Side-chain changes in a minibinder against a Streptomyces AMP-binding protein

The starting design is a 75-residue, three-helix minibinder modelled against a helix and a neighbouring strand of an AMP-binding protein from Streptomyces europaeiscabiei. The target sequence may represent a single domain.

Target: MELIPAHLLQPCFQRLAGGTGVRRGDRVLTQLPTTRELTAIFYGTSRRGAVFVPVNPSMKTYHLGKVLENPEPRLVIVANESVDRMREITSVPVDGIGSVWCEIR

Starting design: HMSFEERMMDFMAEANKEAVGVKSARRYIRIMKERFPKALEKMRADGLSEEEIAEAKRQHQESLEVLREIAEAEQ

Folding the sequences together gives this model.
């Protein structure tokens, strides 16, 4: 899989801007490996005026629970396969991102 | 001492603090380029391997390529 063209990444940060309710000053927490999608998310977060809060993919559940409580983010973004697990930890809206986006036209 | 992943997350978090509200991918690229040499210094100071340093550089270049594509779309 080669580079993801910008038009294929635009849906990622358009969801941040409009579809998620994220506003200026809100926090967007991510627990993702360093990927092309993560780059699009942190730029889109910046454009929205929101605060990007990247969390190490290996952070343990106990510490993650504390990070999610203080301050509580407006949105949590994880890999698709981690969405159900994350929703067990928090009631904050959780969105999933996967490699399928890398292959969408 | 921080792991490779922690150092990459720290680099992104620090760059983002400077970039909040920036609406130009080209300006975001400049912020990342200006801050990355210090991130490498921190990685070497923590004793990360040359293989890990090379991977950090590769991931950084990949991120810049994504931002350049976004910048072209913004034109």
């Amino acid at each position: 899989m080669e580079l993801i063209p910008a038009h294929l990444l635009q849906p990622c940060f358009q969801r941040l801007a409009g579809g998620t309710g994220v506003r200026r000053g809100d926090r967007v927490l991510t627990q993702l490996p360093t990927t092309r999608e993560l780059t699009a998310i942190f730029y889109g977060t910046s454009r929205r005026g929101a605060v990007f809060v990247p969390v190490n993919p290996s952070m343990k559940t106990y510490h993650l629970g504390k990070v999610l409580e203080n301050p509580e983010p407006r949105l949590v973004i994880v890999a698709n396969e981690s969405v159900d697990r994350m929703r067990e930890i928090t009631s904050v809206p959780v969105d999933g991102i996967g490699s399928v986006w890398c292959e969408i036209r | 001492h921080m792991s490779f992943e922690e150092r990459m997350m720290d680099f992104m978090a620090e760059a983002n603090k400077e970039a909040v509200g920036v609406k130009s991918a080209r300006r975001y690229i400049r912020i990342m380029k200006e801050r990355f040499p210090k991130a490498l210094e921190k990685m070497r100071a923590d004793g990360l391997s040359e293989e890990e340093i090379a991977e950090a550089k590769r991931q950084h270049q990949e991120s810049l390529e994504v931002l350049r594509e976004i910048a072209e779309a913004e034109q």

On the binder's first helix, Met9, Met12 and Asn16 meet target Leu38, Phe42, Phe52 and Pro54. The following loop runs past target Ser46 and Arg47, and the second helix covers target Phe42 and Tyr43. The third lies along target Thr39, with Glu69 and Glu74 forming salt bridges to target Arg36 and Arg47, respectively.

All structures and outcomes are computed judgements of each variant's interface, not measurements. Each step changes the best design so far, called the reference. Residues belong to the binder unless identified as the target's.

The first step combines p.Met12Leu and p.Ser24Thr, and ranks far lower than the start. Met12 rests on target Leu38 and Phe42, while loop residue Ser24 only grazes target Tyr43. The variant cannot be placed reliably. Both new side chains are branched and may fit less easily, but their effects cannot be separated.

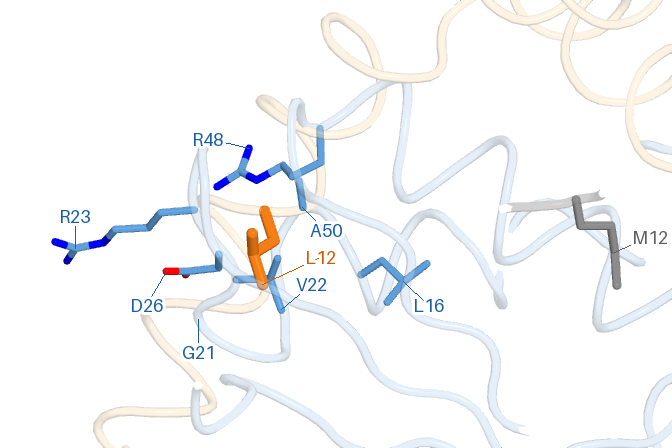
The p.Met12Leu variant laid onto the earlier pose near target Leu16, Arg23 and Arg48, with the old side chain gray, the new one orange and the target blue. The close-ups each come from a single predicted structure, whose polar contacts are dashed; some don't hold up in repeat predictions, and the text doesn't count them.

On the third helix, p.Val66Tyr is predicted to diminish binding. Valine sits against target Arg36 and Thr39, whereas tyrosine reaches target Leu3 and Leu9 and hydrogen-bonds to the backbone of target Ile4. It keeps Arg36 but leaves Thr39, and the Glu69 salt bridge disappears. The larger ring apparently gains its reach at the expense of the local fit.

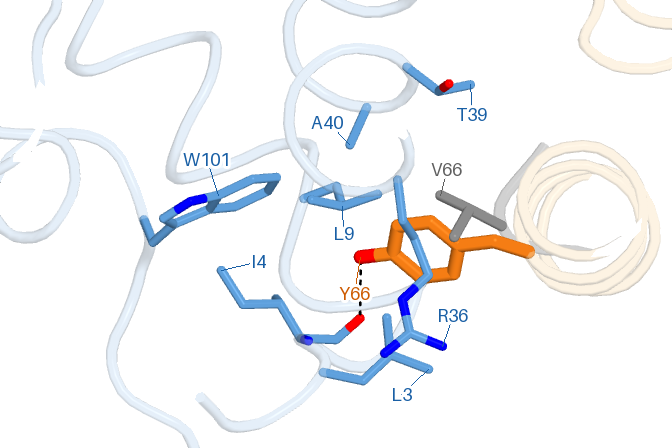
Position 66 in p.Val66Tyr, with target Leu3, Ile4, Leu9, Arg36 and Thr39.

The change p.Glu69Gln is computed to be unfavorable. Glu69 lies against target Ala6 and pairs with target Arg36, and the glutamine variant has no dependable pose. Glutamine is similar in size but neutral, which suggests that the charge matters.

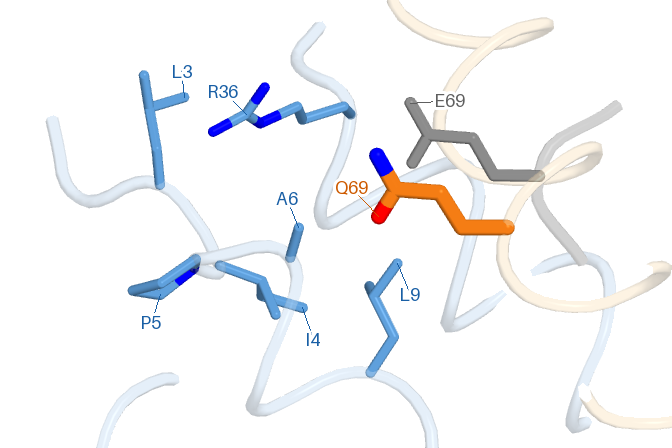
Position 69 in p.Glu69Gln, with target Ala6 and Arg36.

Together, p.Pro37Glu and p.Glu41Ala are predicted to boost binding, and both enter the reference. Neither second-helix position makes a lasting target contact before or after. Elsewhere, Glu5 and Met9 engage target Asn56, and Asn16 gains a hydrogen bond to target Ser46 as Ala19 loses one. Replacing proline may regularize the helix, but the effect appears indirect and cannot be assigned to either change.

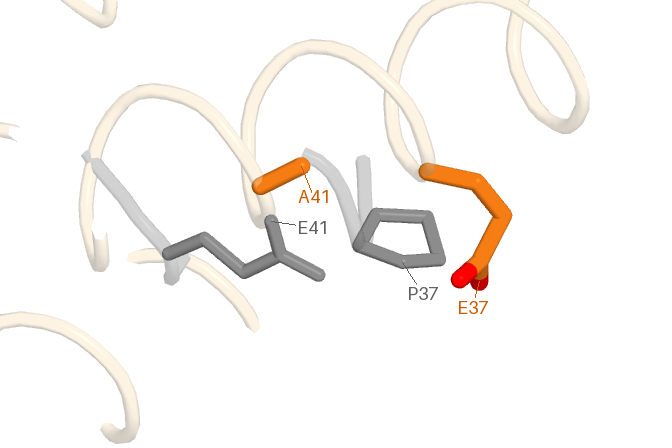
The sites of p.Pro37Glu and p.Glu41Ala, with no target residue close enough to draw.

With p.Glu5Val and p.Glu62Lys, predicted binding is about unchanged, so the reference stands. Valine cannot make the hydrogen bond from Glu5 to target Asn56, and position 62 has no steady contact in either form. The pose shifts and the Glu69 salt bridge is lost. The contacts do not explain why this costs so little.

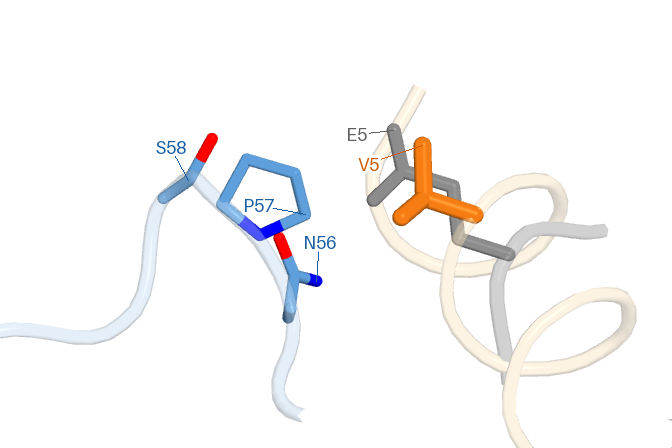
Position 5 in p.Glu5Val, with target Asn56, Pro57 and Ser58.

The second-helix change p.Tyr28Met ranks about level with the reference and is not retained. Methionine preserves the ring's contacts with target Phe42 and Tyr43 but not with target Ser46. Gains elsewhere, including Ala19 against target Phe42, may offset losses such as the Asn16 hydrogen bond to target Ser46.

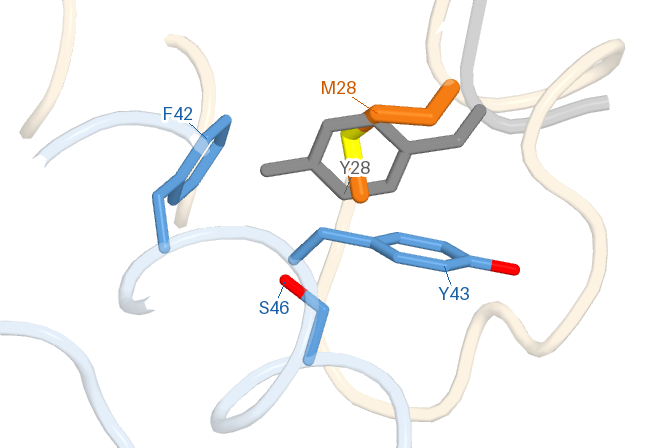
Position 28 in p.Tyr28Met, with target Phe42, Tyr43 and Ser46.

The p.Glu69Tyr variant is expected to be a much weaker binder. In this reference, Glu69 both pairs with target Arg36 and hydrogen-bonds to the backbone of target Ala6. Tyrosine removes the charge, as glutamine does, and adds bulk that may be hard to accommodate. No reliable pose emerges.

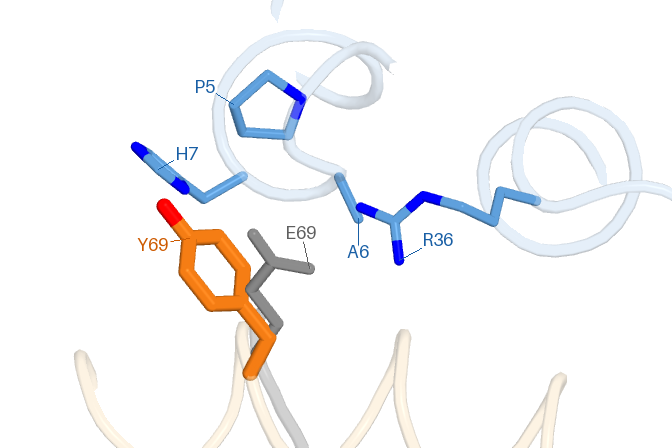
The p.Glu69Tyr variant laid onto the earlier pose, with target Ala6, His7 and Arg36.

In the loop, p.Ser24Phe is computed to be strongly unfavorable. Serine only brushes target Tyr43 and Arg47, and the variant's placement is uncertain. A phenyl ring may crowd this spot or disturb the turn, so a residue with little contact is not necessarily free to change.

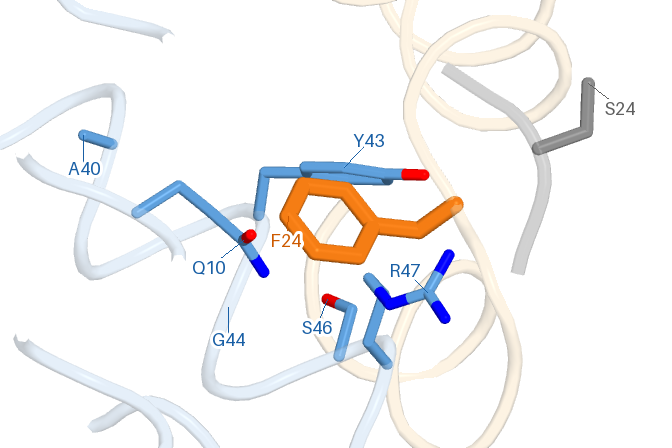
The p.Ser24Phe variant laid onto the earlier pose, with target Tyr43, Ser46 and Arg47.

Combining p.Glu5Asp with p.Glu69Pro is predicted to diminish binding sharply. Aspartate shortens the side chain that reaches target Asn56, while proline removes the partner of target Arg36 and probably distorts the third helix. With no trustworthy pose, suspicion falls on position 69 only by analogy with the earlier steps.

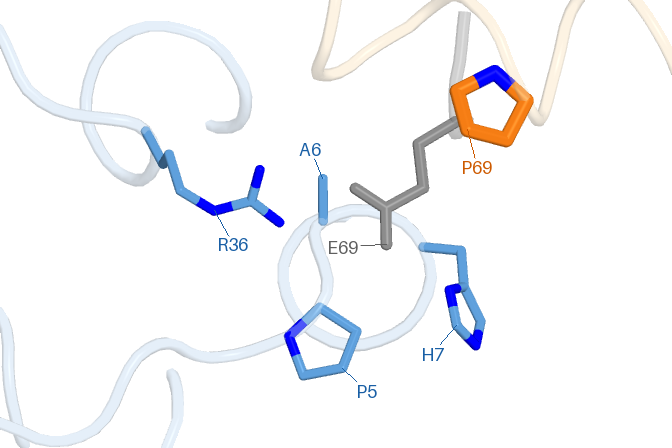
Position 69 in p.Glu69Pro, laid onto the earlier pose, with target Ala6 and Arg36.

Near the binder's C-terminus, p.Glu74Ile ranks far lower. Glu74 hydrogen-bonds to target Tyr43 and forms a salt bridge with target Arg47. Isoleucine can do neither, a plausible reason why the variant finds no convincing pose.

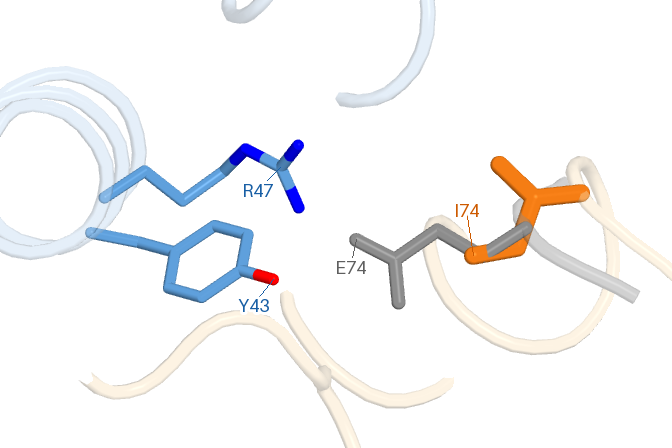
The p.Glu74Ile variant laid onto the earlier pose, with target Tyr43 and Arg47.

A design carrying p.Met12Arg and p.Ala15Phe is predicted to bind far more weakly. Met12 now lies on target Leu38, Phe52 and Pro54, while Ala15 has no steady partner. The new pose is unresolved. A charge on that hydrophobic patch could be costly, although the added ring may also interfere.

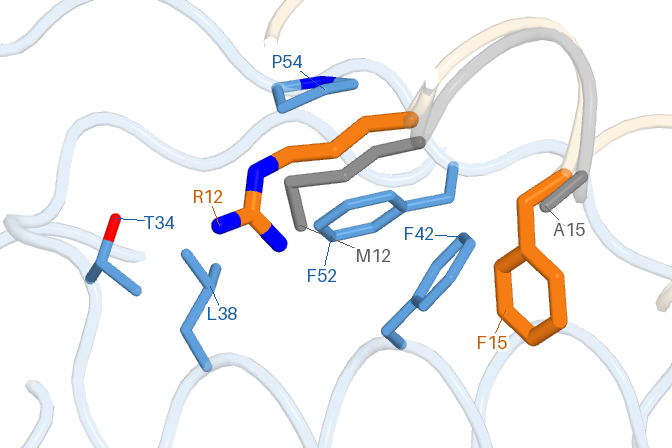
The p.Met12Arg and p.Ala15Phe variant laid onto the earlier pose, with target Leu38, Phe42, Phe52 and Pro54.

The pair p.Val20Ala and p.Met32Phe is computed to be favorable and becomes part of the reference. Alanine loosens the loop's contact with target Gly49, while phenylalanine takes over methionine's place against target Phe42. Asn16 and Lys23 gain hydrogen bonds to the backbones of target Ala50 and Arg47, respectively, though two others are lost. A closer-fitting loop, aromatic packing or both could be responsible.

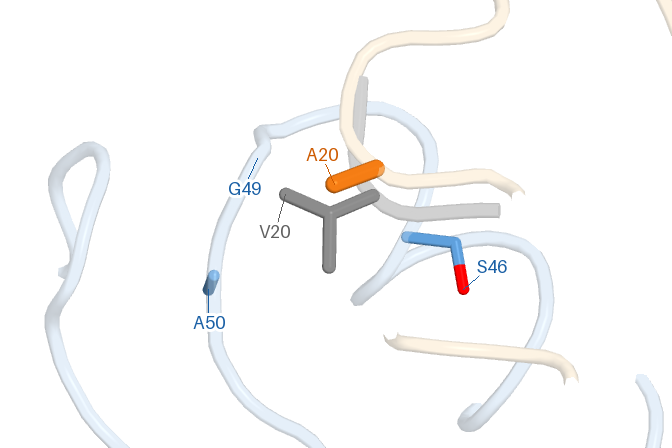
Position 20 in p.Val20Ala, with target Ser46, Gly49 and Ala50.

On this new background, p.Tyr28Met is predicted to bind more tightly and is carried forward. Methionine now keeps all of tyrosine's partners, target Phe42, Tyr43 and Ser46, and adds target Arg47. Ala15 and Asn16 settle against target Phe42 as Met12 leaves it. Since the same change is neutral earlier, the flexible side chain seems to help only once Ala20, Phe32 or both are present.

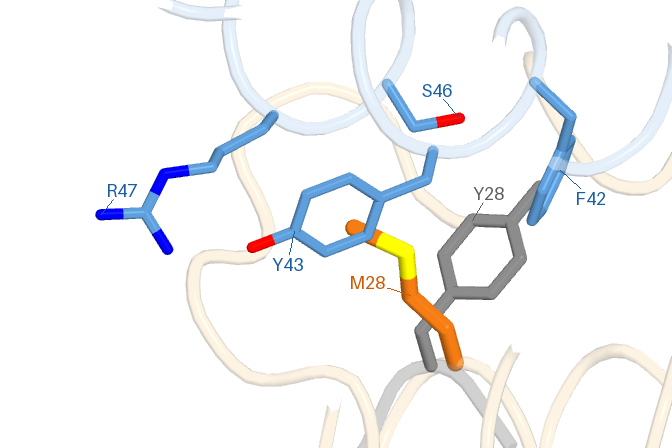
Position 28 in p.Tyr28Met, with target Phe42, Tyr43, Ser46 and Arg47.

At the end of the first helix, p.Ala19Ser ranks lower. Alanine makes only slight contact with target Phe42 and Ser46, whereas serine packs against the former and hydrogen-bonds through its backbone to the latter. These gains do not explain the decline, though a hydroxyl may be poorly suited to lie beside the ring.

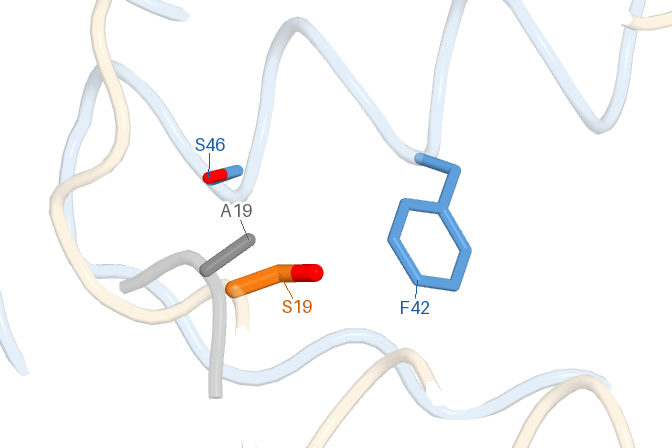
Position 19 in p.Ala19Ser, with target Phe42 and Ser46.

The third-helix change p.Glu62Leu is expected to give a weaker binder. Glu62 now rests on target Thr35, but leucine only skims target Thr35 and Arg36. Although new backbone hydrogen bonds form around the loop, Asn16 loses its bonds to target Thr45 and Ser46, and Met9 leaves target Leu38. The cost may therefore arise partly at a distance.

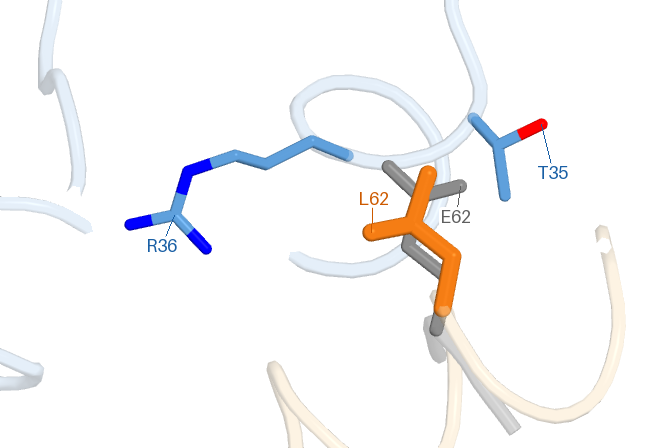
Position 62 in p.Glu62Leu, with target Thr35 and Arg36.

Introducing p.Met9Trp and p.Asn16Phe is computed to be highly unfavorable. Asn16 hydrogen-bonds to target Thr45 and Ser46 and to the backbones of target Ala50 and Phe52. Phenylalanine replaces this network with packing against target Leu38, Phe42 and their neighbours. Tryptophan extends methionine's footprint to target Thr34, Asn56 and Pro57, and the pose shifts. The extra packing apparently fails to compensate for the lost polar contacts.

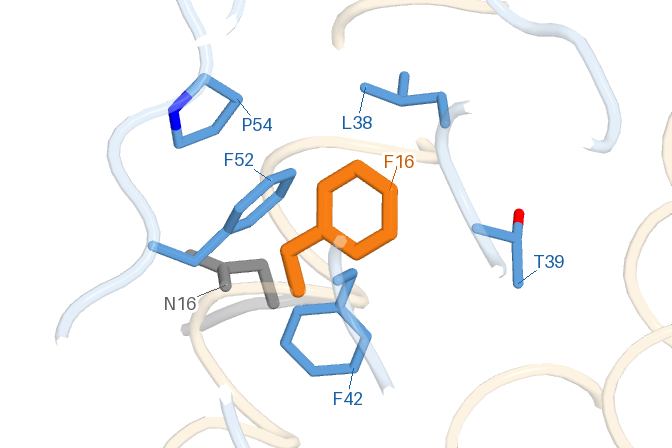
Position 16 in p.Asn16Phe, with the old binder laid onto the new pose beside target Leu38, Phe42, Phe52 and Pro54.

Together, p.Ala20Pro and p.Glu74Tyr are predicted to diminish binding. Proline, like alanine, makes only glancing contacts. Tyrosine turns to target Gln10, abandoning glutamate's bonds to target Tyr43 and Arg47. This agrees with the isoleucine result, although a stiffer loop may contribute.

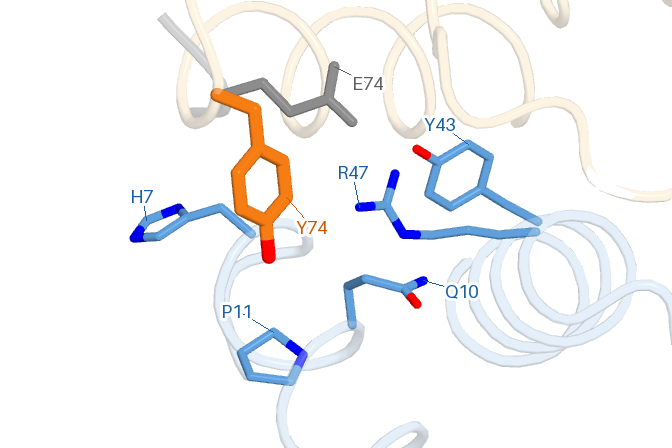
Position 74 in p.Glu74Tyr, with target Gln10, Tyr43 and Arg47.

Pairing p.Glu5Gln with p.Asn16Phe ranks far lower. Glutamine lacks glutamate's contact with target Asn56, and phenylalanine again exchanges hydrogen bonds for hydrophobic packing. Two large declines now share p.Asn16Phe, making it the likely cause, though it is never tested alone.

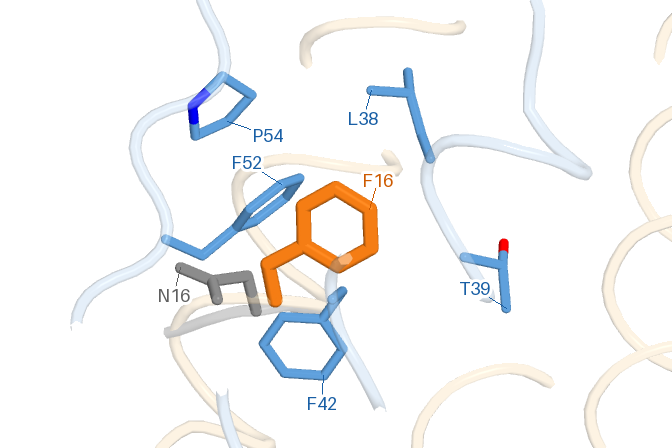
Position 16 in p.Asn16Phe, with the old binder laid onto the new pose beside target Leu38, Thr39, Phe42 and Phe52.

The best design overall carries p.Val20Ala, p.Tyr28Met, p.Met32Phe, p.Pro37Glu and p.Glu41Ala. It ranks far higher than the start, and its interface is predicted with confidence.

Final design: HMSFEERMMDFMAEANKEAAGVKSARRMIRIFKERFEKALAKMRADGLSEEEIAEAKRQHQESLEVLREIAEAEQ

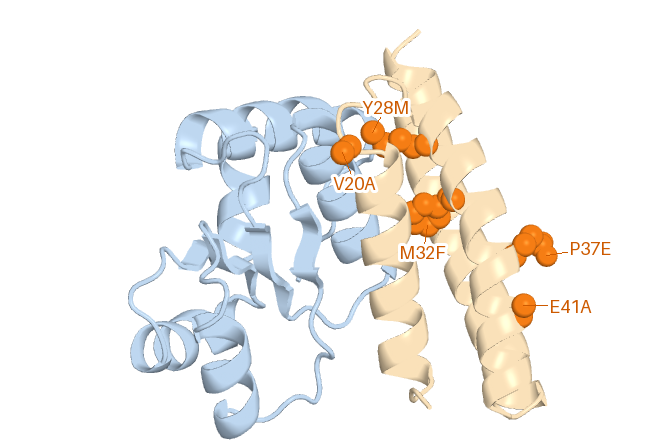
The whole final complex, with the target pale blue, the binder pale orange and the side chains that differ from the start as orange spheres.

The predictions favor a hydrophobic centre held between polar anchors. Met9 and Met12 cover the target patch around Leu38, Phe52 and Pro54, while Met28, Phe32 and Leu67 surround target Phe42. Position 16 appears to need a small polar side chain such as asparagine, able to reach both target hydroxyls and target backbone. On the third helix, the predictions favor Ser63 and a compact Val66 against target Thr39, and glutamates at 69 and 74 opposite target Arg36 and Arg47. They also favor retaining Ala19, Ala20, Ser24 and Glu62. They argue against removing either salt-bridging charge, placing rings at 16, 24 or 66 and, less certainly, putting a charge at 12.